The target is the bacterial tRNA threonylcarbamoyladenosine biosynthesis protein TsaE.

Target sequence: MAAVWESPSEERTRELGAALGRVLQPGDVVGLVGELGSGKTTLVQGIARGGGARGYVASPTFTLVREYEGRLRLYHVDLFRLQPEDLEGIGFDDLLEADGAVLVEWADRAAGHLPADTLWVEVVGTGAEVRTFRVRPAGERARRLVDRWRAEVEAVGARPGR

Starting minibinder: MKLEVGNRVVDIDEIKSKEELEKLAKETFEEYRRENPGRKRVIVKARIPEEGLSVYLFDPKDFVKFLWEMKNR

Co-folded model of the target and the binder:
Amino acid sequence: MAAVWESPSEERTRELGAALGRVLQPGDVVGLVGELGSGKTTLVQGIARGGGARGYVASPTFTLVREYEGRLRLYHVDLFRLQPEDLEGIGFDDLLEADGAVLVEWADRAAGHLPADTLWVEVVGTGAEVRTFRVRPAGERARRLVDRWRAEVEAVGARPGR
Amino acid sequence: MKLEVGNRVVDIDEIKSKEELEKLAKETFEEYRRENPGRKRVIVKARIPEEGLSVYLFDPKDFVKFLWEMKNR
């Protein structure tokens, strides 16, 4: 079952990310796919904040893995500069089994290495400010994650003044 | 700001130049390689407790880029 969300702005994109971050649990794996500049970085910033990350949250293109401490231990893996043969060298399989949630940017570069129950999110720019998030849960764990994400997004939308 | 890497704790604010960072990176990666013989590529974990942040790096040049960015942010 797929879900599709649209965001008119970076602020809304961060809010969508934060909602996901609040419901992520250890063992969840999220794969992000999309062109450079599509809004993946903004979504990641939201996810990290929603997971309780403190301090500096950046979108560096040269760091392979970032580990954020907080309520949720979050591993952010950016595969932009990696070839498939590099995955073993960075201990990618060990990260997938770690005691946190794993967020993988450019995840299509490692499609055969991700768990069968990965939550796939494709980010597409459809205008100057509009971003579309195509959500494709692969398996039962990912479907339950999407359900939690959707509920959290809806709860935020019901706040006064929104 | 303190950096934890390997058995070292380094005050990033006391580093005055990229050349000092390059030396630190080289020494760090050499130390990791000596401690992990047989590995084709070593991974260096750098932790900044004040930020609740750890980063994993496999290239001394990326190590320098990361620390320079943190120092100048």

Every structure and binding outcome here comes from computation, and none has been measured.

## Variant 1: E69S

If the binder carried E69S, would binding suffer?

Prediction: No, it would hold steady.

Glu69, in the binder's second helix, lies against target Phe62. The shorter serine gives that up and only grazes target Tyr56, so the original contact seems to matter little at this stage. The starting design remains the parent, the best design so far and the basis for the next variant.

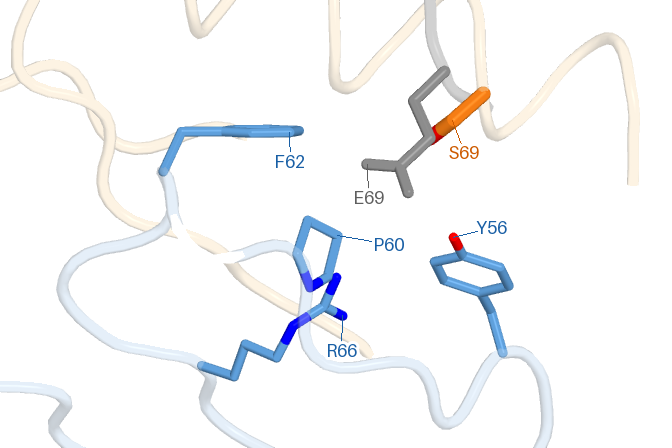
E69S, with the old side chain in gray, the new one in orange, and target Tyr56, Pro60, Phe62 and Arg66 in blue. Throughout, dashed lines are the polar contacts of just the one model drawn; the text goes by what most predictions agree on, which may be fewer bonds.

## Variant 2: E51K

Is the E51K variant better, worse or tied with the parent?

Prediction: Worse.

Binder Glu51 sits in a loop and hydrogen bonds to the backbone of target Tyr56. Lysine reverses the charge and cannot accept a hydrogen bond with its side chain. That may be the trouble, but the variant has no reliable placement on the target to inspect. The parent stays.

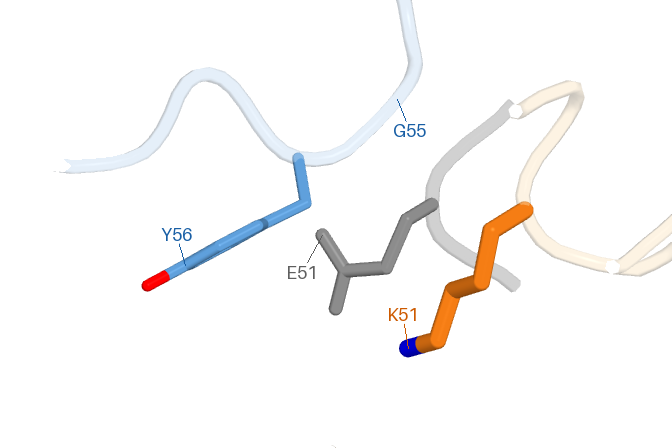
E51K beside target Gly55 and Tyr56.

## Variant 3: L57F

Is L57F likely to harm binding?

Prediction: No, it is likely beneficial.

Position 57 lies on the binder's fourth strand, which pairs with a target strand. Both leucine and phenylalanine rest against target Thr63, but the surroundings shift. Binder Phe66 gains target Ser59, Thr61 and Thr63, while binder Asp62 and Lys65 leave target Phe62. The larger ring may reseat the helix against this target loop. This variant becomes the parent.

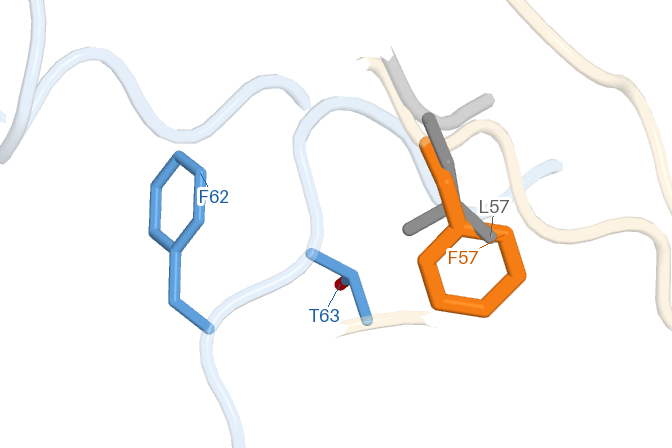
L57F with target Phe62 and Thr63.

## Variant 4: R47P and K65T

How is binding affected by R47P with K65T?

Prediction: Negatively.

Arg47, on the binder's third strand, forms a salt bridge with target Glu69. Proline loses it and also lacks the backbone NH that strands use for pairing. On the helix, Thr65 keeps Lys65's contact with target Thr61. R47P is therefore the likelier cause, though it is not tested alone. Neither mutation is kept.

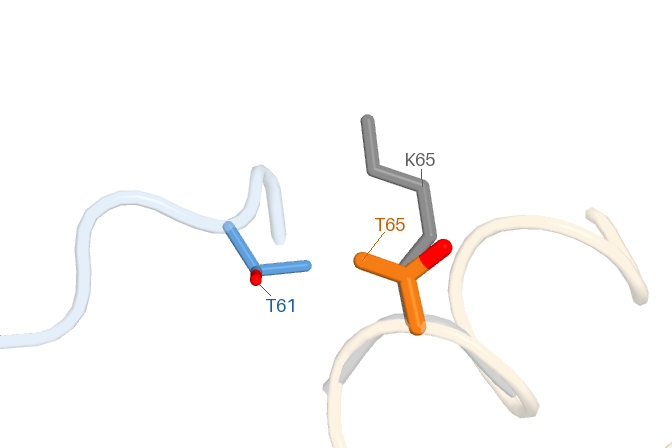
K65T next to target Thr61.

## Variant 5: K45R, Y56V and K65R

Does the variant with K45R, Y56V and K65R lose affinity?

Prediction: Yes, a great deal.

In the parent, binder Lys45 forms a salt bridge with target Glu67, and Lys65 touches target Thr61. Binder Tyr56 pairs its backbone with target Leu64 and Val65, covers Val65 and hydrogen bonds to Glu67. The arginines preserve charge, whereas valine removes both ring and hydroxyl, making Y56V the natural suspect. The modelled complex is too uncertain to confirm this, and the parent stands.

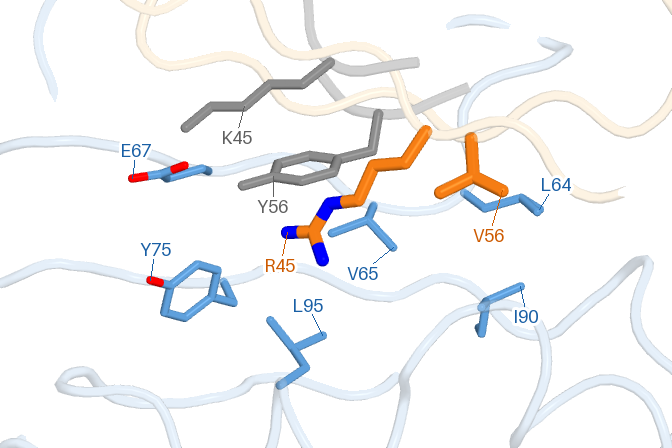
Y56V and K45R near target Leu64, Val65 and Glu67.

## Variant 6: I43M and F58Y

Would binding suffer if I43M and F58Y were made together?

Prediction: No, it would improve.

Both are binder loop positions facing a hydrophobic patch. Ile43 touches target Ile90, and the longer methionine reaches Leu64 as well. Tyr58 keeps the phenylalanine's contacts with target Leu64 and Leu82. Fuller coverage of the patch could explain the gain, but neither mutation can claim it alone. Both pass into the new parent.

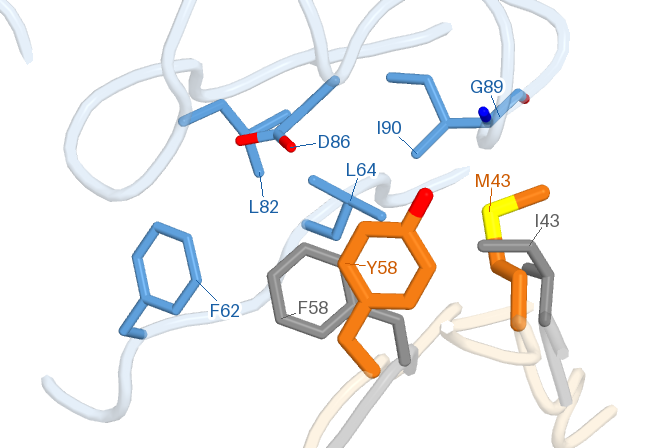
F58Y and I43M among target Phe62, Leu64, Leu82 and Ile90.

## Variant 7: R41F

Better, worse or a tie: where does R41F land?

Prediction: A tie.

Arg41, in a binder loop, forms a salt bridge with target Asp86. Phenylalanine trades it for contact with target Gly89, where the lack of a side chain lets a ring approach the helix closely. The exchange appears to be even, and the parent keeps Arg41.

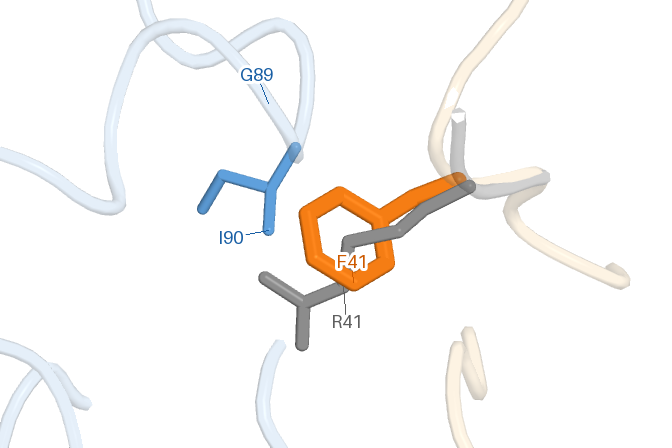
R41F near target Gly89 and Ile90, with the old binder laid onto the new pose.

## Variant 8: L53F and Y56F

Are L53F and Y56F together likely to be harmful?

Prediction: Yes, likely very harmful.

Both sit on the binder's pairing strand. Phe53 keeps the leucine's contact with target Tyr68 and adds target Tyr56. Binder Phe56 still covers target Val65, but it has no hydroxyl to bond with target Glu67, and its backbone bond to target Leu64 is gone. Those lost bonds are a plausible cost, though the added bulk at 53 may contribute. The parent is unchanged.

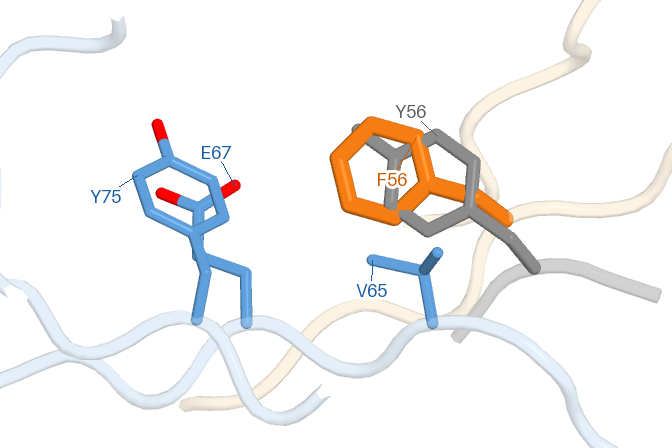
Y56F with target Val65, Glu67 and Tyr75.

## Variant 9: Y58R, M70E and K71R

What do Y58R, M70E and K71R do to binding?

Prediction: They weaken it.

Binder Arg58 gains a salt bridge with target Asp86 and keeps Leu64, but loses the tyrosine's contact with Leu82. On the binder helix, Glu70 gives up the methionine's hold on target Tyr56, while position 71 makes no lasting contact either way. A new charge pair apparently cannot repay the lost hydrophobic packing. All three are dropped.

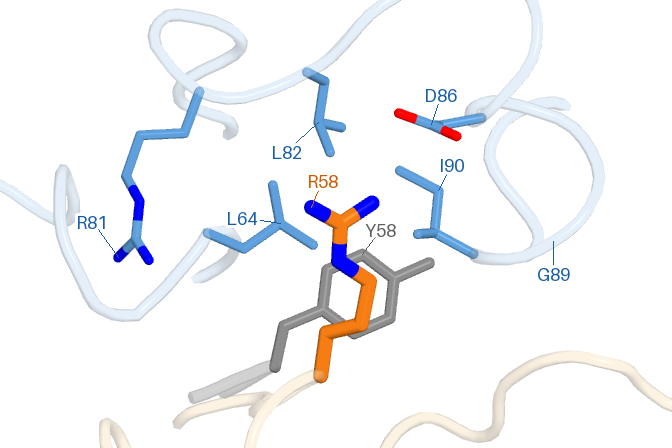
Y58R near target Leu64, Leu82 and Asp86.

## Variant 10: E50D, F66L and R73S

Is affinity lost with E50D, F66L and R73S?

Prediction: Yes, it falls.

Binder Phe66 spreads from the helix across target Tyr56, Ser59, Thr61 and Thr63, whereas the smaller leucine makes only glancing contacts. Binder Ser73 loses the arginine's contact with target Tyr56, and Asp50 loses a faint one with target Arg54. Thinner coverage around target Tyr56 probably explains the decline. The parent carries on.

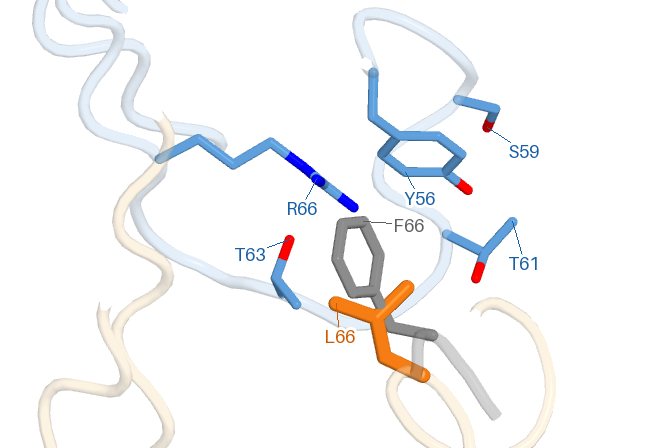
F66L facing target Tyr56, Ser59, Thr61 and Thr63.

## Variant 11: E50M and L53F

If E50M and L53F were made, would binding suffer?

Prediction: Yes, severely.

Binder Met50 loses the glutamate's light touch on target Arg54, and Phe53 meets target Tyr68 as leucine does. Elsewhere, binder Glu51, Lys65 and Phe66 lose contact with target Gly55, Thr61 and Tyr56, respectively. This suggests a disturbed fit, but the local changes hardly explain so large a drop. Neither mutation is retained.

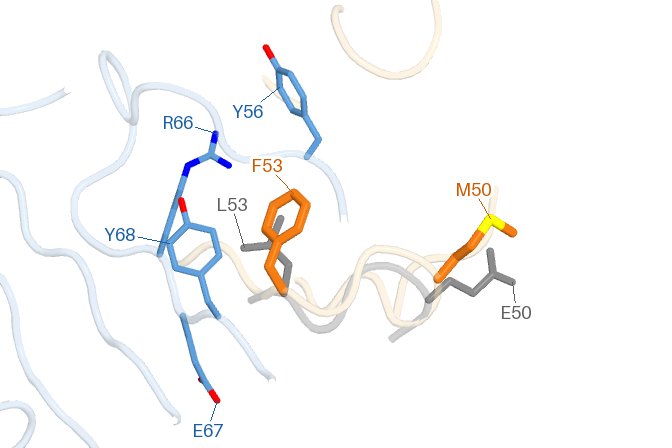
L53F and E50M, shown with target Tyr56, Arg66, Glu67 and Tyr68.

## Variant 12: E50D, S54Y and R73I

Does E50D with S54Y and R73I come out better, worse or tied?

Prediction: Far worse.

On the pairing strand, binder Tyr54 keeps the serine's contacts with target Glu67 and adds packing and a hydrogen bond with target Glu69. However, binder Asp50 and Ile73 lose target Arg54 and Tyr56, and binder Phe66 also leaves that tyrosine. The gains at 54 may come at the expense of the fit nearby, though the causes cannot be separated. The parent holds.

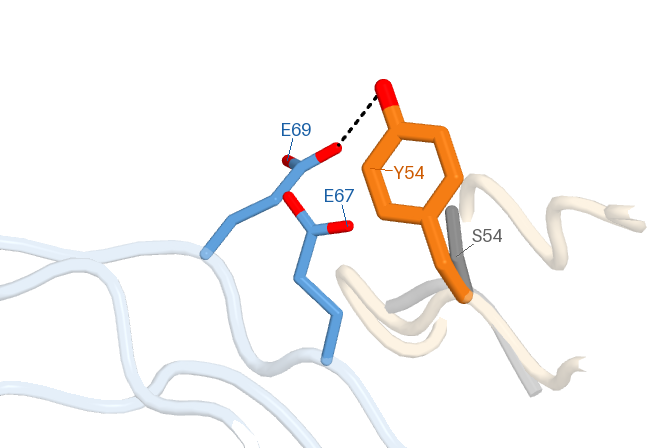
S54Y alongside target Glu67 and Glu69.

## Variant 13: G52Q, K65H and F66M

Is the combination of G52Q, K65H and F66M likely to hurt?

Prediction: Yes, likely by a wide margin.

Binder Gln52 preserves the glycine's backbone bond to target Glu69 and reaches target Arg54. On the helix, His65 moves from target Thr61 to Phe62, Met66 merely brushes target Thr63, and binder Glu69 loses its hydrogen bonds to target Ser59 and Thr61. As with F66L, removing the ring seems to loosen the helix, although other mutations accompany it both times. The variant is set aside.

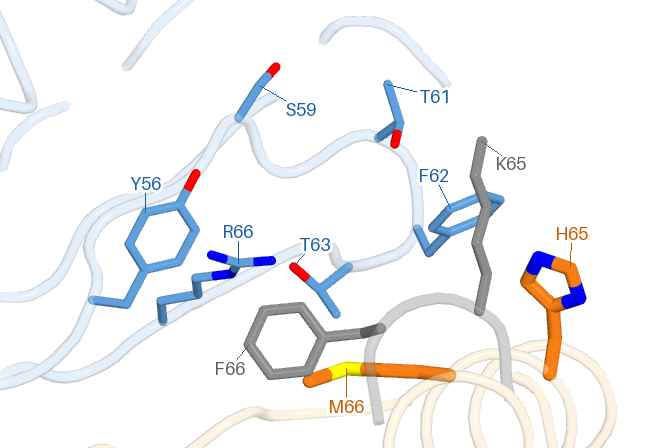
F66M and K65H opposite target Tyr56, Ser59, Thr61, Phe62 and Thr63.

## Variant 14: R39L and M43F

How does binding respond to R39L with M43F?

Prediction: Very negatively.

In the binder loop, Leu39 loses the arginine's slight contact with target Gly89. Phe43 keeps the methionine's partners, target Leu64 and Ile90, and adds Asp86 and Gly89. Yet binder Tyr58 loses target Leu82, so the rigid ring may be crowding a neighbor on the same patch. The parent is retained.

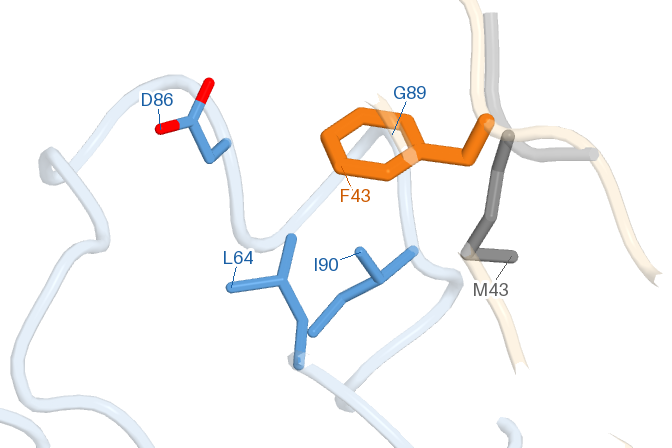
M43F among target Leu64, Asp86, Gly89 and Ile90.

## Variant 15: R41F, M43I and M70I

Does the variant with R41F, M43I and M70I lose affinity?

Prediction: No, it gains affinity.

Binder Phe41 now lies across target Leu82, Asp86, Gly89 and Ile90, and binder Lys40 takes over the salt bridge to Asp86. Ile43, the starting residue restored, touches target Leu64 and Ile90 only lightly. Ile70 keeps the methionine's contact with target Tyr56.

R41F alone was a tie, so its setting matters. The shorter residue at 43 may give the ring room, though M70I could also contribute. This becomes the parent.

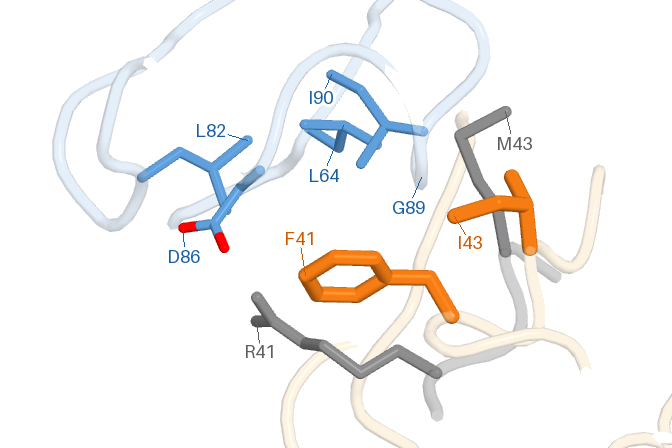
R41F and M43I with target Leu64, Leu82, Asp86, Gly89 and Ile90.

## Variant 16: F57S and E69T

Would binding suffer with F57S and E69T?

Prediction: Yes, it would.

Binder Ser57 loses the ring's contact with target Thr63. Binder Glu69 by now hydrogen bonds to target Tyr56, Ser59 and Thr61, and the shorter threonine keeps none of these bonds. Shortening residue 69 was neutral in the starting design, but there it had no such network to lose. Either mutation could account for the decline, and neither is kept.

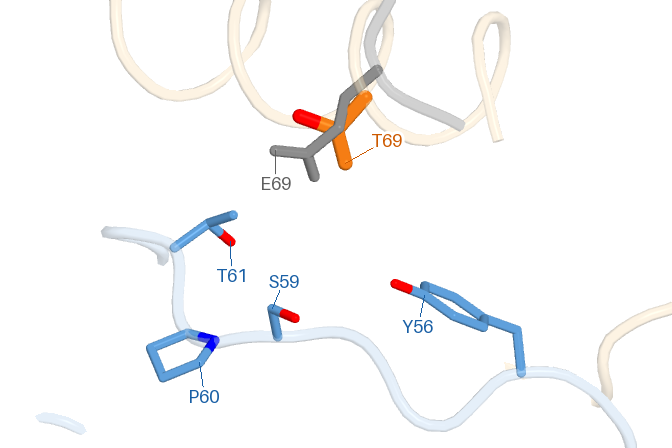
E69T near target Tyr56, Ser59, Pro60 and Thr61.

## Variant 17: E51T and L53F

Is E51T with L53F better, worse or a tie?

Prediction: A tie.

Binder Thr51 rests against target Arg54 and Gly55 but loses the glutamate's hydrogen bonds. Binder Phe53 extends beyond target Tyr68 to Tyr56, Val57 and Arg66, while binder Gly52 loses its backbone bond to target Glu69. New packing seems to offset lost bonds, so Phe53 is tolerable in some settings. The parent does not change.

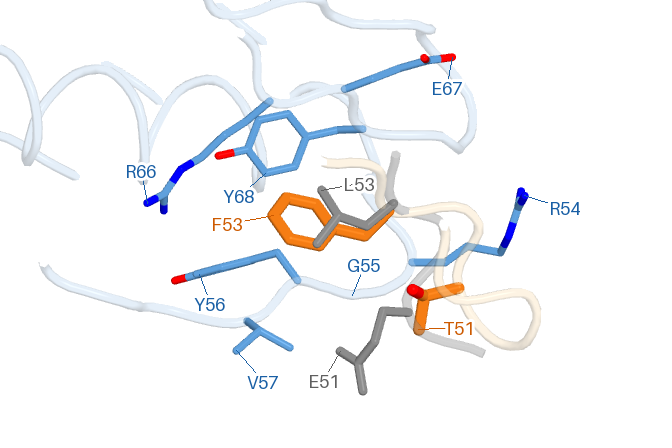
L53F and E51T with target Arg54, Gly55, Tyr56, Val57, Arg66 and Tyr68.

## Variant 18: K65L and E69M

Are K65L and E69M likely to damage binding?

Prediction: Yes, likely a lot.

Both replace charged residues on the binder helix with hydrophobic ones. Leu65 shifts from target Thr61 to Phe62, and Met69 just skims target Tyr56. Methionine has roughly glutamate's reach but cannot replace its hydrogen bonds, which suggests this target loop needs a polar partner in the current pose. The parent stays.

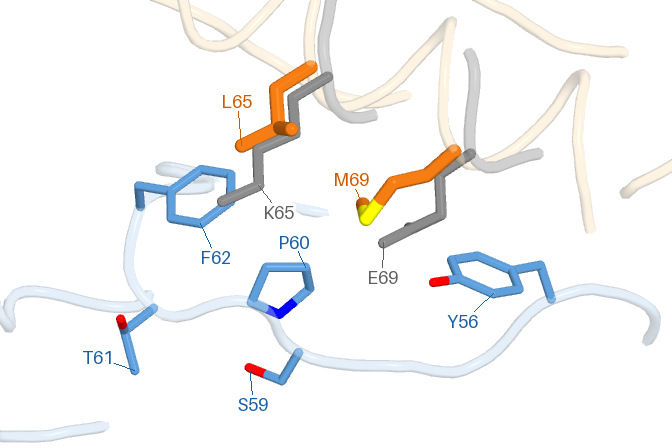
E69M and K65L facing target Tyr56, Ser59, Pro60, Thr61 and Phe62.

## Variant 19: F41L

How is binding affected by F41L?

Prediction: Very negatively.

Binder Leu41 still touches target Gly89 and Ile90 but no longer reaches Leu82 or Asp86. The salt bridge from binder Lys40 to Asp86 also disappears. With only one mutation, the lesson is cleaner: hydrophobicity alone seems insufficient here, and the broad ring probably helps position the loop. Phe41 stays.

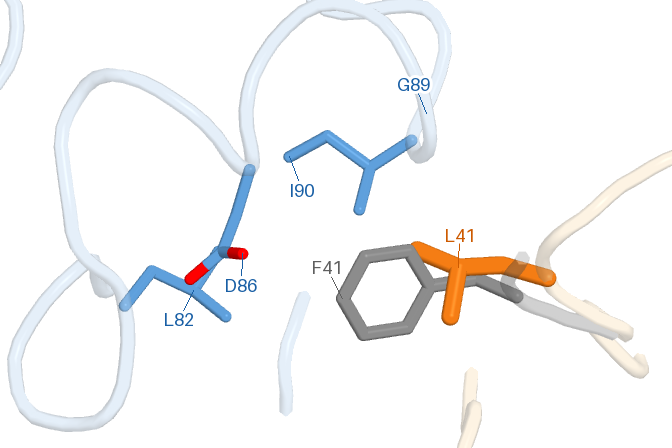
F41L beside target Leu82, Asp86, Gly89 and Ile90.

## The resulting design

Variant 15 is the best overall. It differs from the start by R41F, L57F, F58Y and M70I, has a confidently modelled interface, and is predicted to bind far better.

Final sequence: MKLEVGNRVVDIDEIKSKEELEKLAKETFEEYRRENPGRKFVIVKARIPEEGLSVYFYDPKDFVKFLWEIKNR

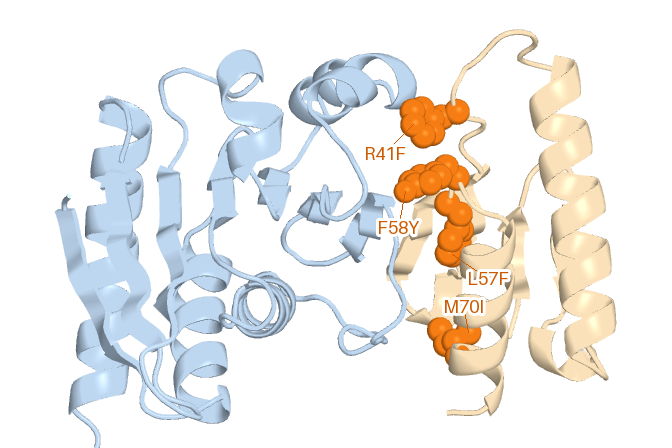
The final complex, with the target in pale blue, the binder in pale orange and side chains that differ from the start as orange spheres.

## What TsaE wants from a binder

The predictions favor a binder strand, residues 52 to 57, paired with the target strand from Leu64 to Glu69. Binder Tyr56 offers a ring to target Val65 and a hydroxyl to target Glu67, while Phe57 covers target Thr63. Positive side chains at binder 45 and 47 complement target Glu67 and Glu69.

On the target patch around Leu64, Leu82, Gly89 and Ile90, they favor aromatic rings at binder 41 and 58, a modest aliphatic residue at 43, and Lys40 paired with target Asp86. Against the target loop from Tyr56 to Thr63, the favored binder residues are phenylalanine at 66, a hydrogen-bonding glutamate at 69, something hydrophobic at 70 and arginine at 73.

The clearest things to avoid, each tested alone, are lysine at binder 51 and leucine in place of Phe41. Combined mutations also caution against shrinking the rings at 57 and 66, replacing Tyr56 or Tyr58, putting proline at 47, and adding bulk at 43 or 54. An extra contact is predicted to be of little use when the neighboring residues lose theirs.